Interviewer: Which surface of the target does this binder cover?

Designer: It covers a face of strands on the DUF2958 domain-containing protein from Bacteroides uniformis, along with neighboring loops and a helix. The surface mixes aromatic and aliphatic side chains with charged ones. Every structure and outcome here is computed, with none measured.

Interviewer: The target sequence is: MCRLMTTQLAEALEGYPLYSQDGKGKEAVCRAVFALGPVRWFILEGNREDDDVILFGIVVGLMEDEYGYISLNELSDVELDLSAQGIGKLQVRQQ

The starting minibinder, 72 residues long, is: RFVHILKNKETGSKSFYIDEKNWNRREKKKKRLKIKSSALKSPGIAGENYKQITEEEAKKLLEEGKYEEVDL

Backbone model:
Amino acid sequence: MCRLMTTQLAEALEGYPLYSQDGKGKEAVCRAVFALGPVRWFILEGNREDDDVILFGIVVGLMEDEYGYISLNELSDVELDLSAQGIGKLQVRQQ
Amino acid sequence: RFVHILKNKETGSKSFYIDEKNWNRREKKKKRLKIKSSALKSPGIAGENYKQITEEEAKKLLEEGKYEEVDL
């Protein structure tokens, strides 16, 4: 299991499988937020799929906002190397 | 823009609301989002939480003048 698949996340996604908030528009409820530097992943839905979790959400803090499907395993593997700023390496965390 | 960020002018506290203008058609053929962090310049803020609000709440807060819309 990847480090981001916690009890907190599992509880947040309960009852919110992929497509469960389709059609809610502005009434969609964000179930979880992941962060890395200024980037935020606002998660609306998720399904367990074999050894991974597939999330649906909105990514903010890069070039433009995007939405779509995100692998939890891929998200957990991301590193931000800020060694040039004297900080070192950071990983995605759930807020 | 799919998410709008509001910042309290005095405290710096942040809230957000979802704007669905461009996503009411969810297509399974959309490319899976890739996570590239090479453009990031900030170290990241552990523990910084954004509170979700509705668009109606956001409009009210903006009209009152205590909050402003910001980019990340």

Each step modifies the parent, the best design so far. Would the W23→S/L33→G variant bind less well than the start?

Designer: Yes, far less well, by prediction. Binder W23 lies against target L44, F56, I58 and Y67, while binder L33 rests on target V59, E66, Y67, G68 and I70. The variant cannot be placed reliably. Losing so much nonpolar surface probably matters, though the replacements' effects cannot be separated.

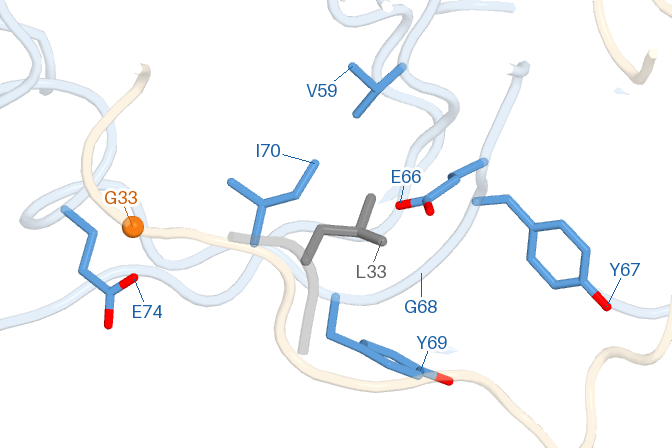
L33→G is overlaid on the parent's pose, with the old side chain gray, the new residue orange and target residues, including Y67, Y69 and I70, blue. These views use one predicted model apiece and draw its polar contacts as dashes; the description keeps to bonds found in a majority of the models.

Interviewer: Would you expect H4→R/K51→E to loosen the binder's hold?

Designer: No, the predicted hold tightens, and this becomes the parent. Neither position touches the target consistently, before or after. Elsewhere, binder D19 gains a salt bridge to target K26, and binder K29 meets target Y69, so the benefit may be indirect.

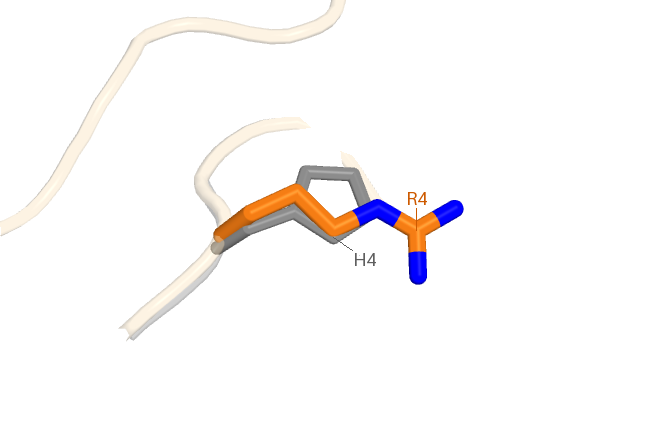
H4→R is shown with no target residue near enough to draw.

Interviewer: Can you tell me whether F2→N/N24→V/I45→S improves or worsens binding?

Designer: It worsens predicted binding. Binder N2 keeps the backbone hydrogen bond to target D65 but loses contact with target E66. Binder position 24 loses its backbone bond to target Y67, while S45 gains one to target R40. Removing the aromatic ring or disturbing the loop could each contribute.

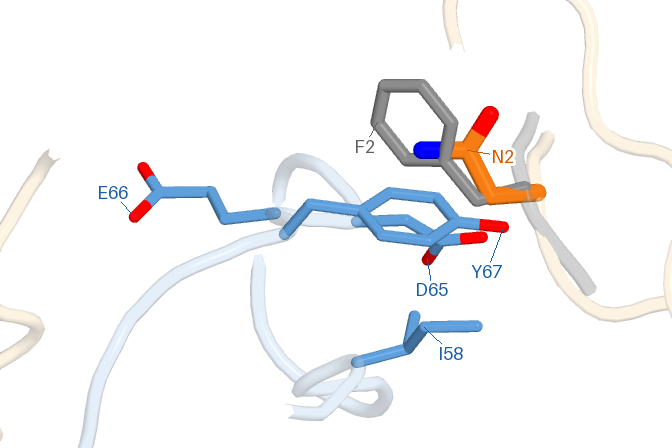
F2→N is shown beside target I58, D65, E66 and Y67.

Interviewer: Would N24→L/K36→W/A46→S bind less well than the parent?

Designer: Yes, less well in the model. Binder position 24 again loses its bond to target Y67, and neighboring R25 loses its salt bridge to target E45. The new tryptophan only grazes target L62 and V78, and the serine makes little contact, so they seem to offer scant compensation.

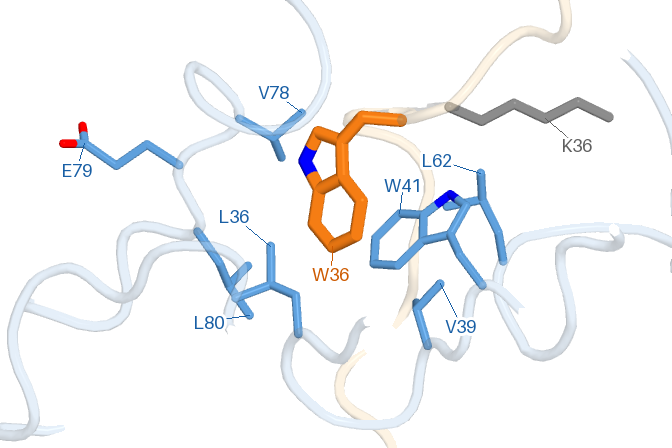
K36→W is shown with target W41, L62, V78 and L80.

Interviewer: Would you expect F16→Y/Q52→D to loosen the hold?

Designer: Yes, the predicted hold loosens greatly, with no dependable bound arrangement. Binder F16 sits against target C30 and F42, and binder Q52 hydrogen-bonds to the backbone of target A28 and C30. Tyrosine brings a hydroxyl to a nonpolar contact, while aspartate is shorter than glutamine and lacks its donor group. Either could be responsible.

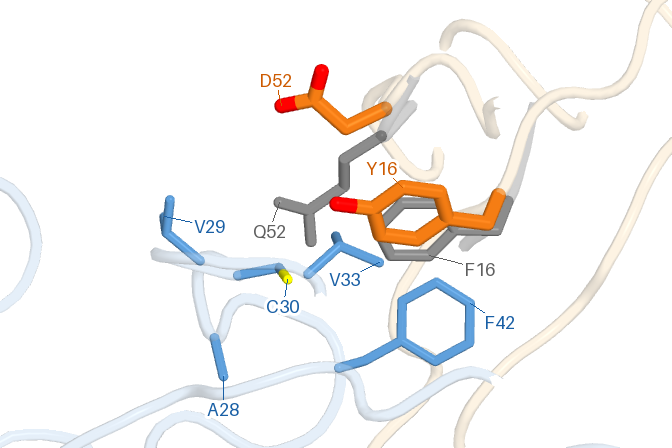
F16→Y/Q52→D is overlaid on the parent's pose near target A28, C30 and F42.

Interviewer: Does R25→L/Q52→H improve or worsen binding?

Designer: It sharply worsens predicted binding, leaving the binder's placement uncertain. Binder R25 forms salt bridges with target D22 and E45 and leans on target Y19 and F56. Leucine cannot pair with those acids, and histidine may not reproduce glutamine's hydrogen bonds to the target backbone.

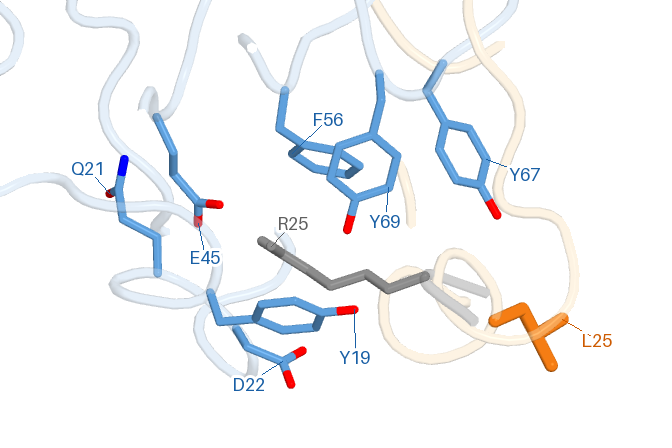
R25→L is overlaid on the parent's pose near target Y19, D22, E45 and F56.

Interviewer: Would W23→G/R25→P/N49→D bind less well than the parent?

Designer: Yes, it is predicted to bind less well. Glycine gives up the tryptophan's contacts with target F56, I58 and Y67. Proline touches target Y67 but forfeits the arginine's salt bridges, and binder D49 only brushes target Q95. Binder E20 and R26 pick up contacts, which may cushion those losses.

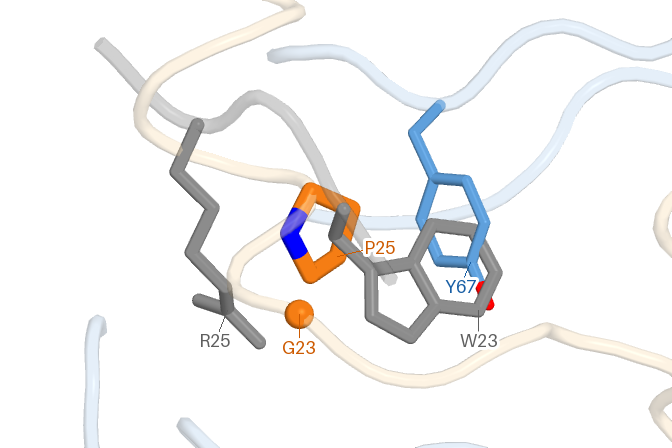
W23→G/R25→P is shown near target Y67, with the parent overlaid on the new pose.

Interviewer: Would you expect F16→N/R25→L/L40→V to loosen the hold?

Designer: Yes, by a wide margin in the prediction, and no convincing complex emerges. Asparagine puts a polar group where a ring meets target F42, leucine again removes the arginine's charge, and valine shortens a side chain that reaches target L36 and L80. All are plausible costs.

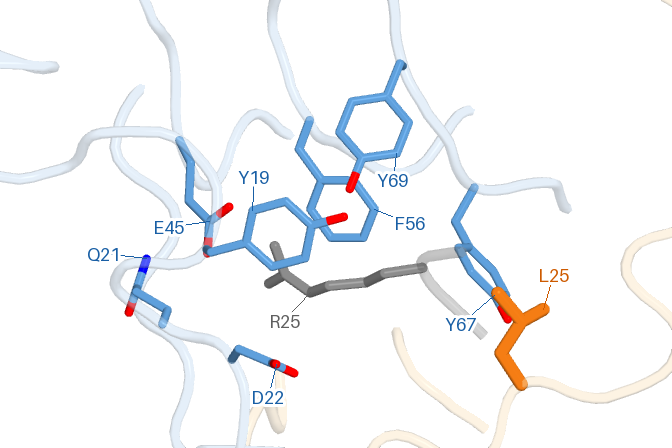
R25→L is superimposed on the parent's pose beside target Y19, D22, E45 and F56.

Interviewer: Can you tell me whether P43→Y/L72→D improves or worsens binding?

Designer: It makes modelled binding much worse. Binder P43 rests on target L82, whereas tyrosine merely skims target P38. Binder L72 nestles against target R40, V60 and G61, whereas aspartate hardly reaches that glycine. Despite the nearby arginine, this spot may prefer a nonpolar partner.

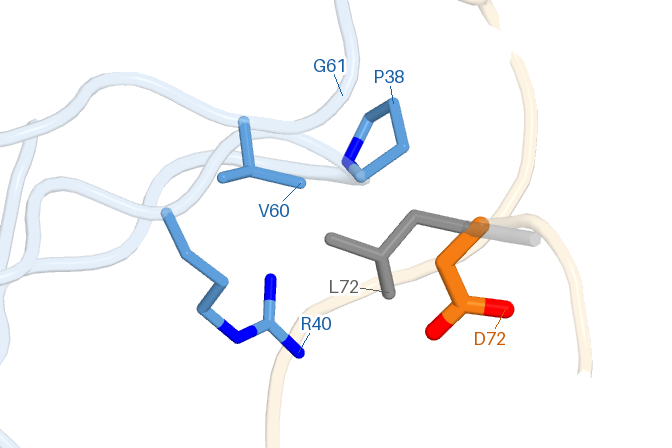
L72→D is shown with target P38, R40, V60 and G61.

Interviewer: Would R25→K/N49→D bind less well than the parent?

Designer: Yes, computed binding is weaker. Lysine keeps the positive charge yet makes no lasting target contact, and a new salt bridge from binder D49 to target R93 does not rescue the variant. Arginine's reach and broad hydrogen-bonding head probably suit target D22 and E45 in a way that charge alone cannot.

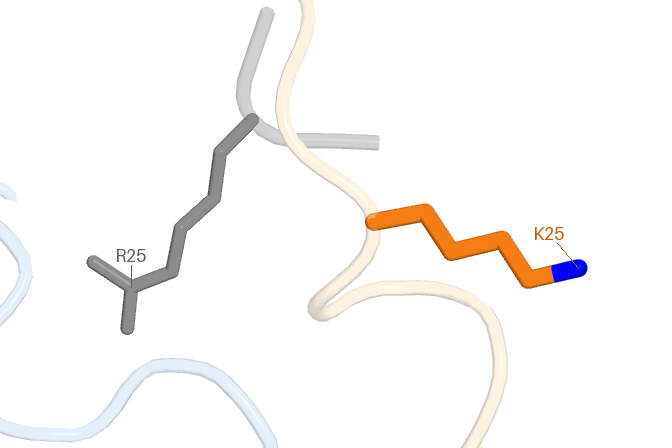
R25→K is shown with the parent overlaid on the new pose and no target residue close enough to draw.

Interviewer: Would you expect E20→R/G47→Y to loosen the hold?

Designer: No, the modelled hold tightens, and both replacements carry forward. Binder position 20 keeps its backbone hydrogen bond with target K26, and the tyrosine lightly touches target R40 and R93. That explains little. The gain may lie elsewhere, as binder A39, K41 and I45 now engage target M63, L62 and I87, respectively.

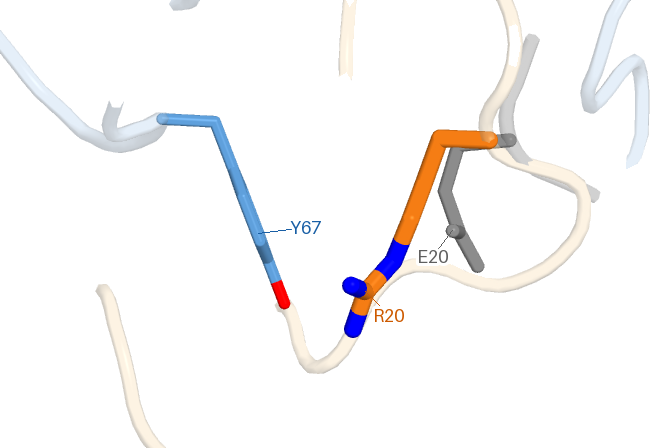
E20→R is shown beside target Y67.

Interviewer: Does I5→F/T54→D improve or worsen binding?

Designer: Neither; the prediction looks neutral, so the parent stays. Binder F5 newly reaches target F42 and V60, but binder Y50 loses contact with that same F42, suggesting that one contact is traded for another. Binder position 54 has no persistent target partner with either side chain.

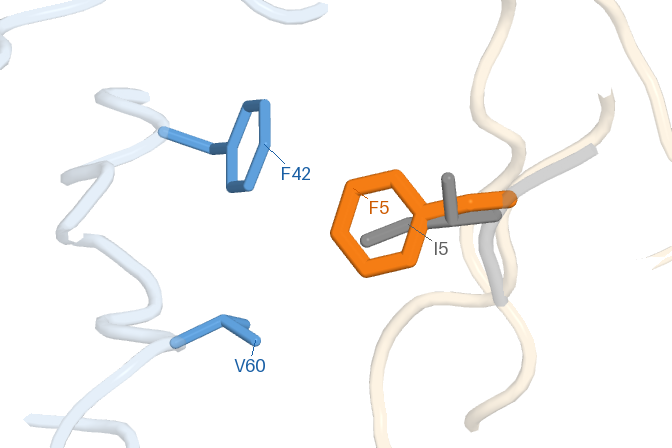
I5→F is shown with target F42 and V60.

Interviewer: Would K21→L/K28→L bind less well than the parent?

Designer: Yes, far less well, according to the prediction. K28, in the binder's first helix, forms a salt bridge with target E66 and lies along target Y67, G68 and Y69. Leucine retains only the Y67 contact. Binder K21 has just a glancing contact to lose, making position 28 the likelier cause, though it is not tested alone.

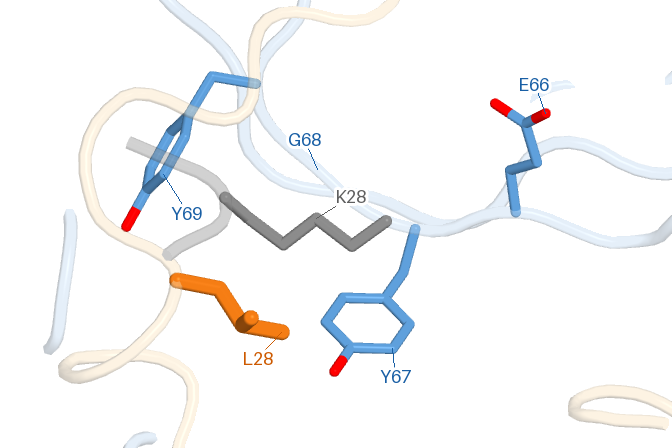
K28→L is shown beside target E66, Y67, G68 and Y69.

Interviewer: Would you expect F16→M/A46→E/T54→D to loosen the hold?

Designer: No, it tightens the predicted hold and gives a new parent. Binder E46 forms a salt bridge with target R93, where alanine only grazes the surface. Methionine keeps a nonpolar contact with target F42 while losing target C30, and binder D54 finds no regular partner. The salt bridge is an appealing explanation, but the gain belongs to the combination.

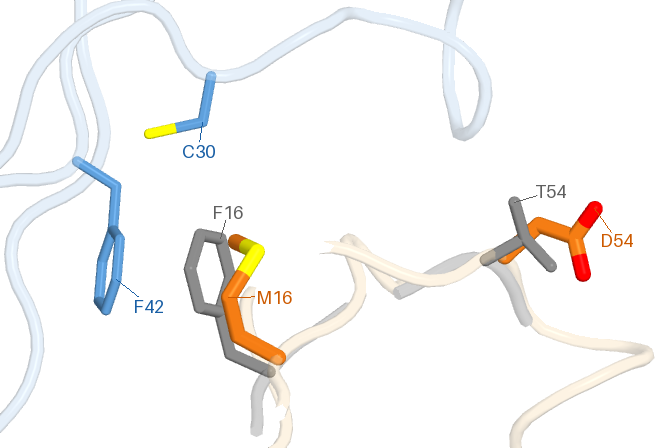
F16→M/T54→D is shown with target C30 and F42.

Interviewer: Can you tell me whether I35→S/G44→A improves or worsens binding?

Designer: It greatly worsens predicted binding. From a binder loop, I35 fits against target W41, E74, L75 and V78. Serine keeps only L75, probably leaving a largely hydrophobic patch poorly covered. Alanine adds almost no contact and might restrict the loop's shape.

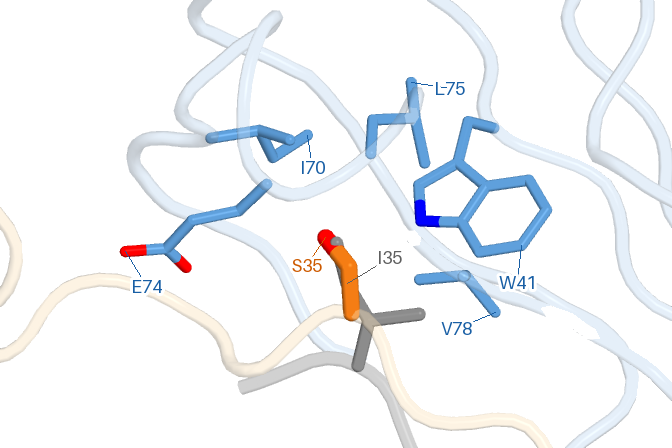
I35→S is shown among target W41, I70, E74, L75 and V78.

Interviewer: Would I18→Y/G44→N bind less well than the parent?

Designer: Yes, much less well in the model. The direct contacts do not explain it: binder Y18 still meets target K26, A28 and I58, and binder N44 settles against target G37 and P38. Elsewhere, binder D19 and W23 lose target K26 and F56, respectively, so the larger side chains may shift the fit.

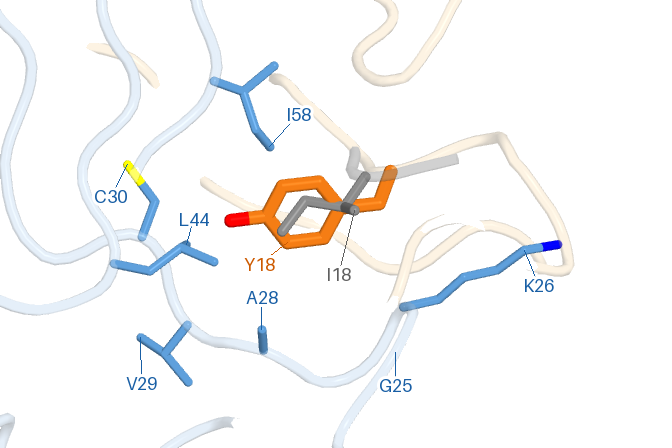
I18→Y is shown near target K26, A28, L44 and I58.

Interviewer: Which design comes out best overall?

Designer: The one carrying H4→R/F16→M/E20→R/A46→E/G47→Y/K51→E/T54→D. It is predicted to bind far better than the start, with a confidently modelled interface. In this complex, binder R20 hydrogen-bonds to target Y67, and binder Y47 to target R93.

Its sequence is: RFVRILKNKETGSKSMYIDRKNWNRREKKKKRLKIKSSALKSPGIEYENYEQIDEEEAKKLLEEGKYEEVDL

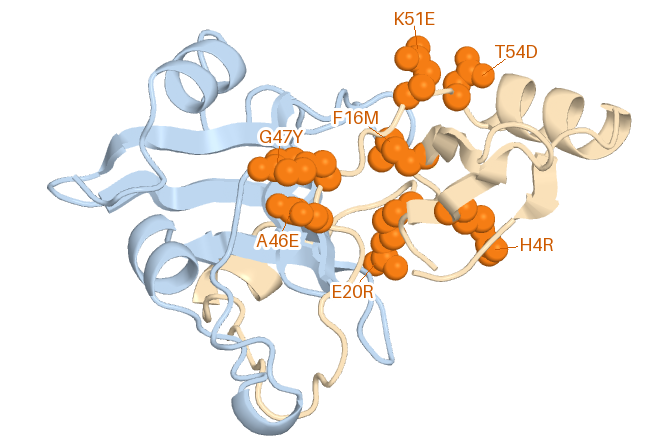
The whole final complex shows the target in pale blue and the binder in pale orange, with side chains that differ from the start as orange spheres.

Interviewer: What does this target want from a binder?

Designer: The predictions favor nonpolar cover for its strands: binder F2, V3, M16, I18 and W23 over target F42, F56, I58 and Y67, with binder L33 beside target I70. They also favor aliphatic side chains at binder 35, against target W41 and L75, and at binder 72, against target V60.

Around that core, they favor well-placed polar partners: binder R25 for target D22 and E45, binder K28 near target E66 and Y69, binder E46 and Y47 for target R93, and binder Q52 for the backbone of target A28 and C30.

They disfavor shrinking the hydrophobic anchors or making them polar, replacing binder R25 even with lysine, and swapping interfacial charges for leucine. Variants that alter binder N24, G44 or Q52 also fare worse, and extra aromatic bulk brings no dependable gain. Because every step combines replacements, each single-position preference remains an inference.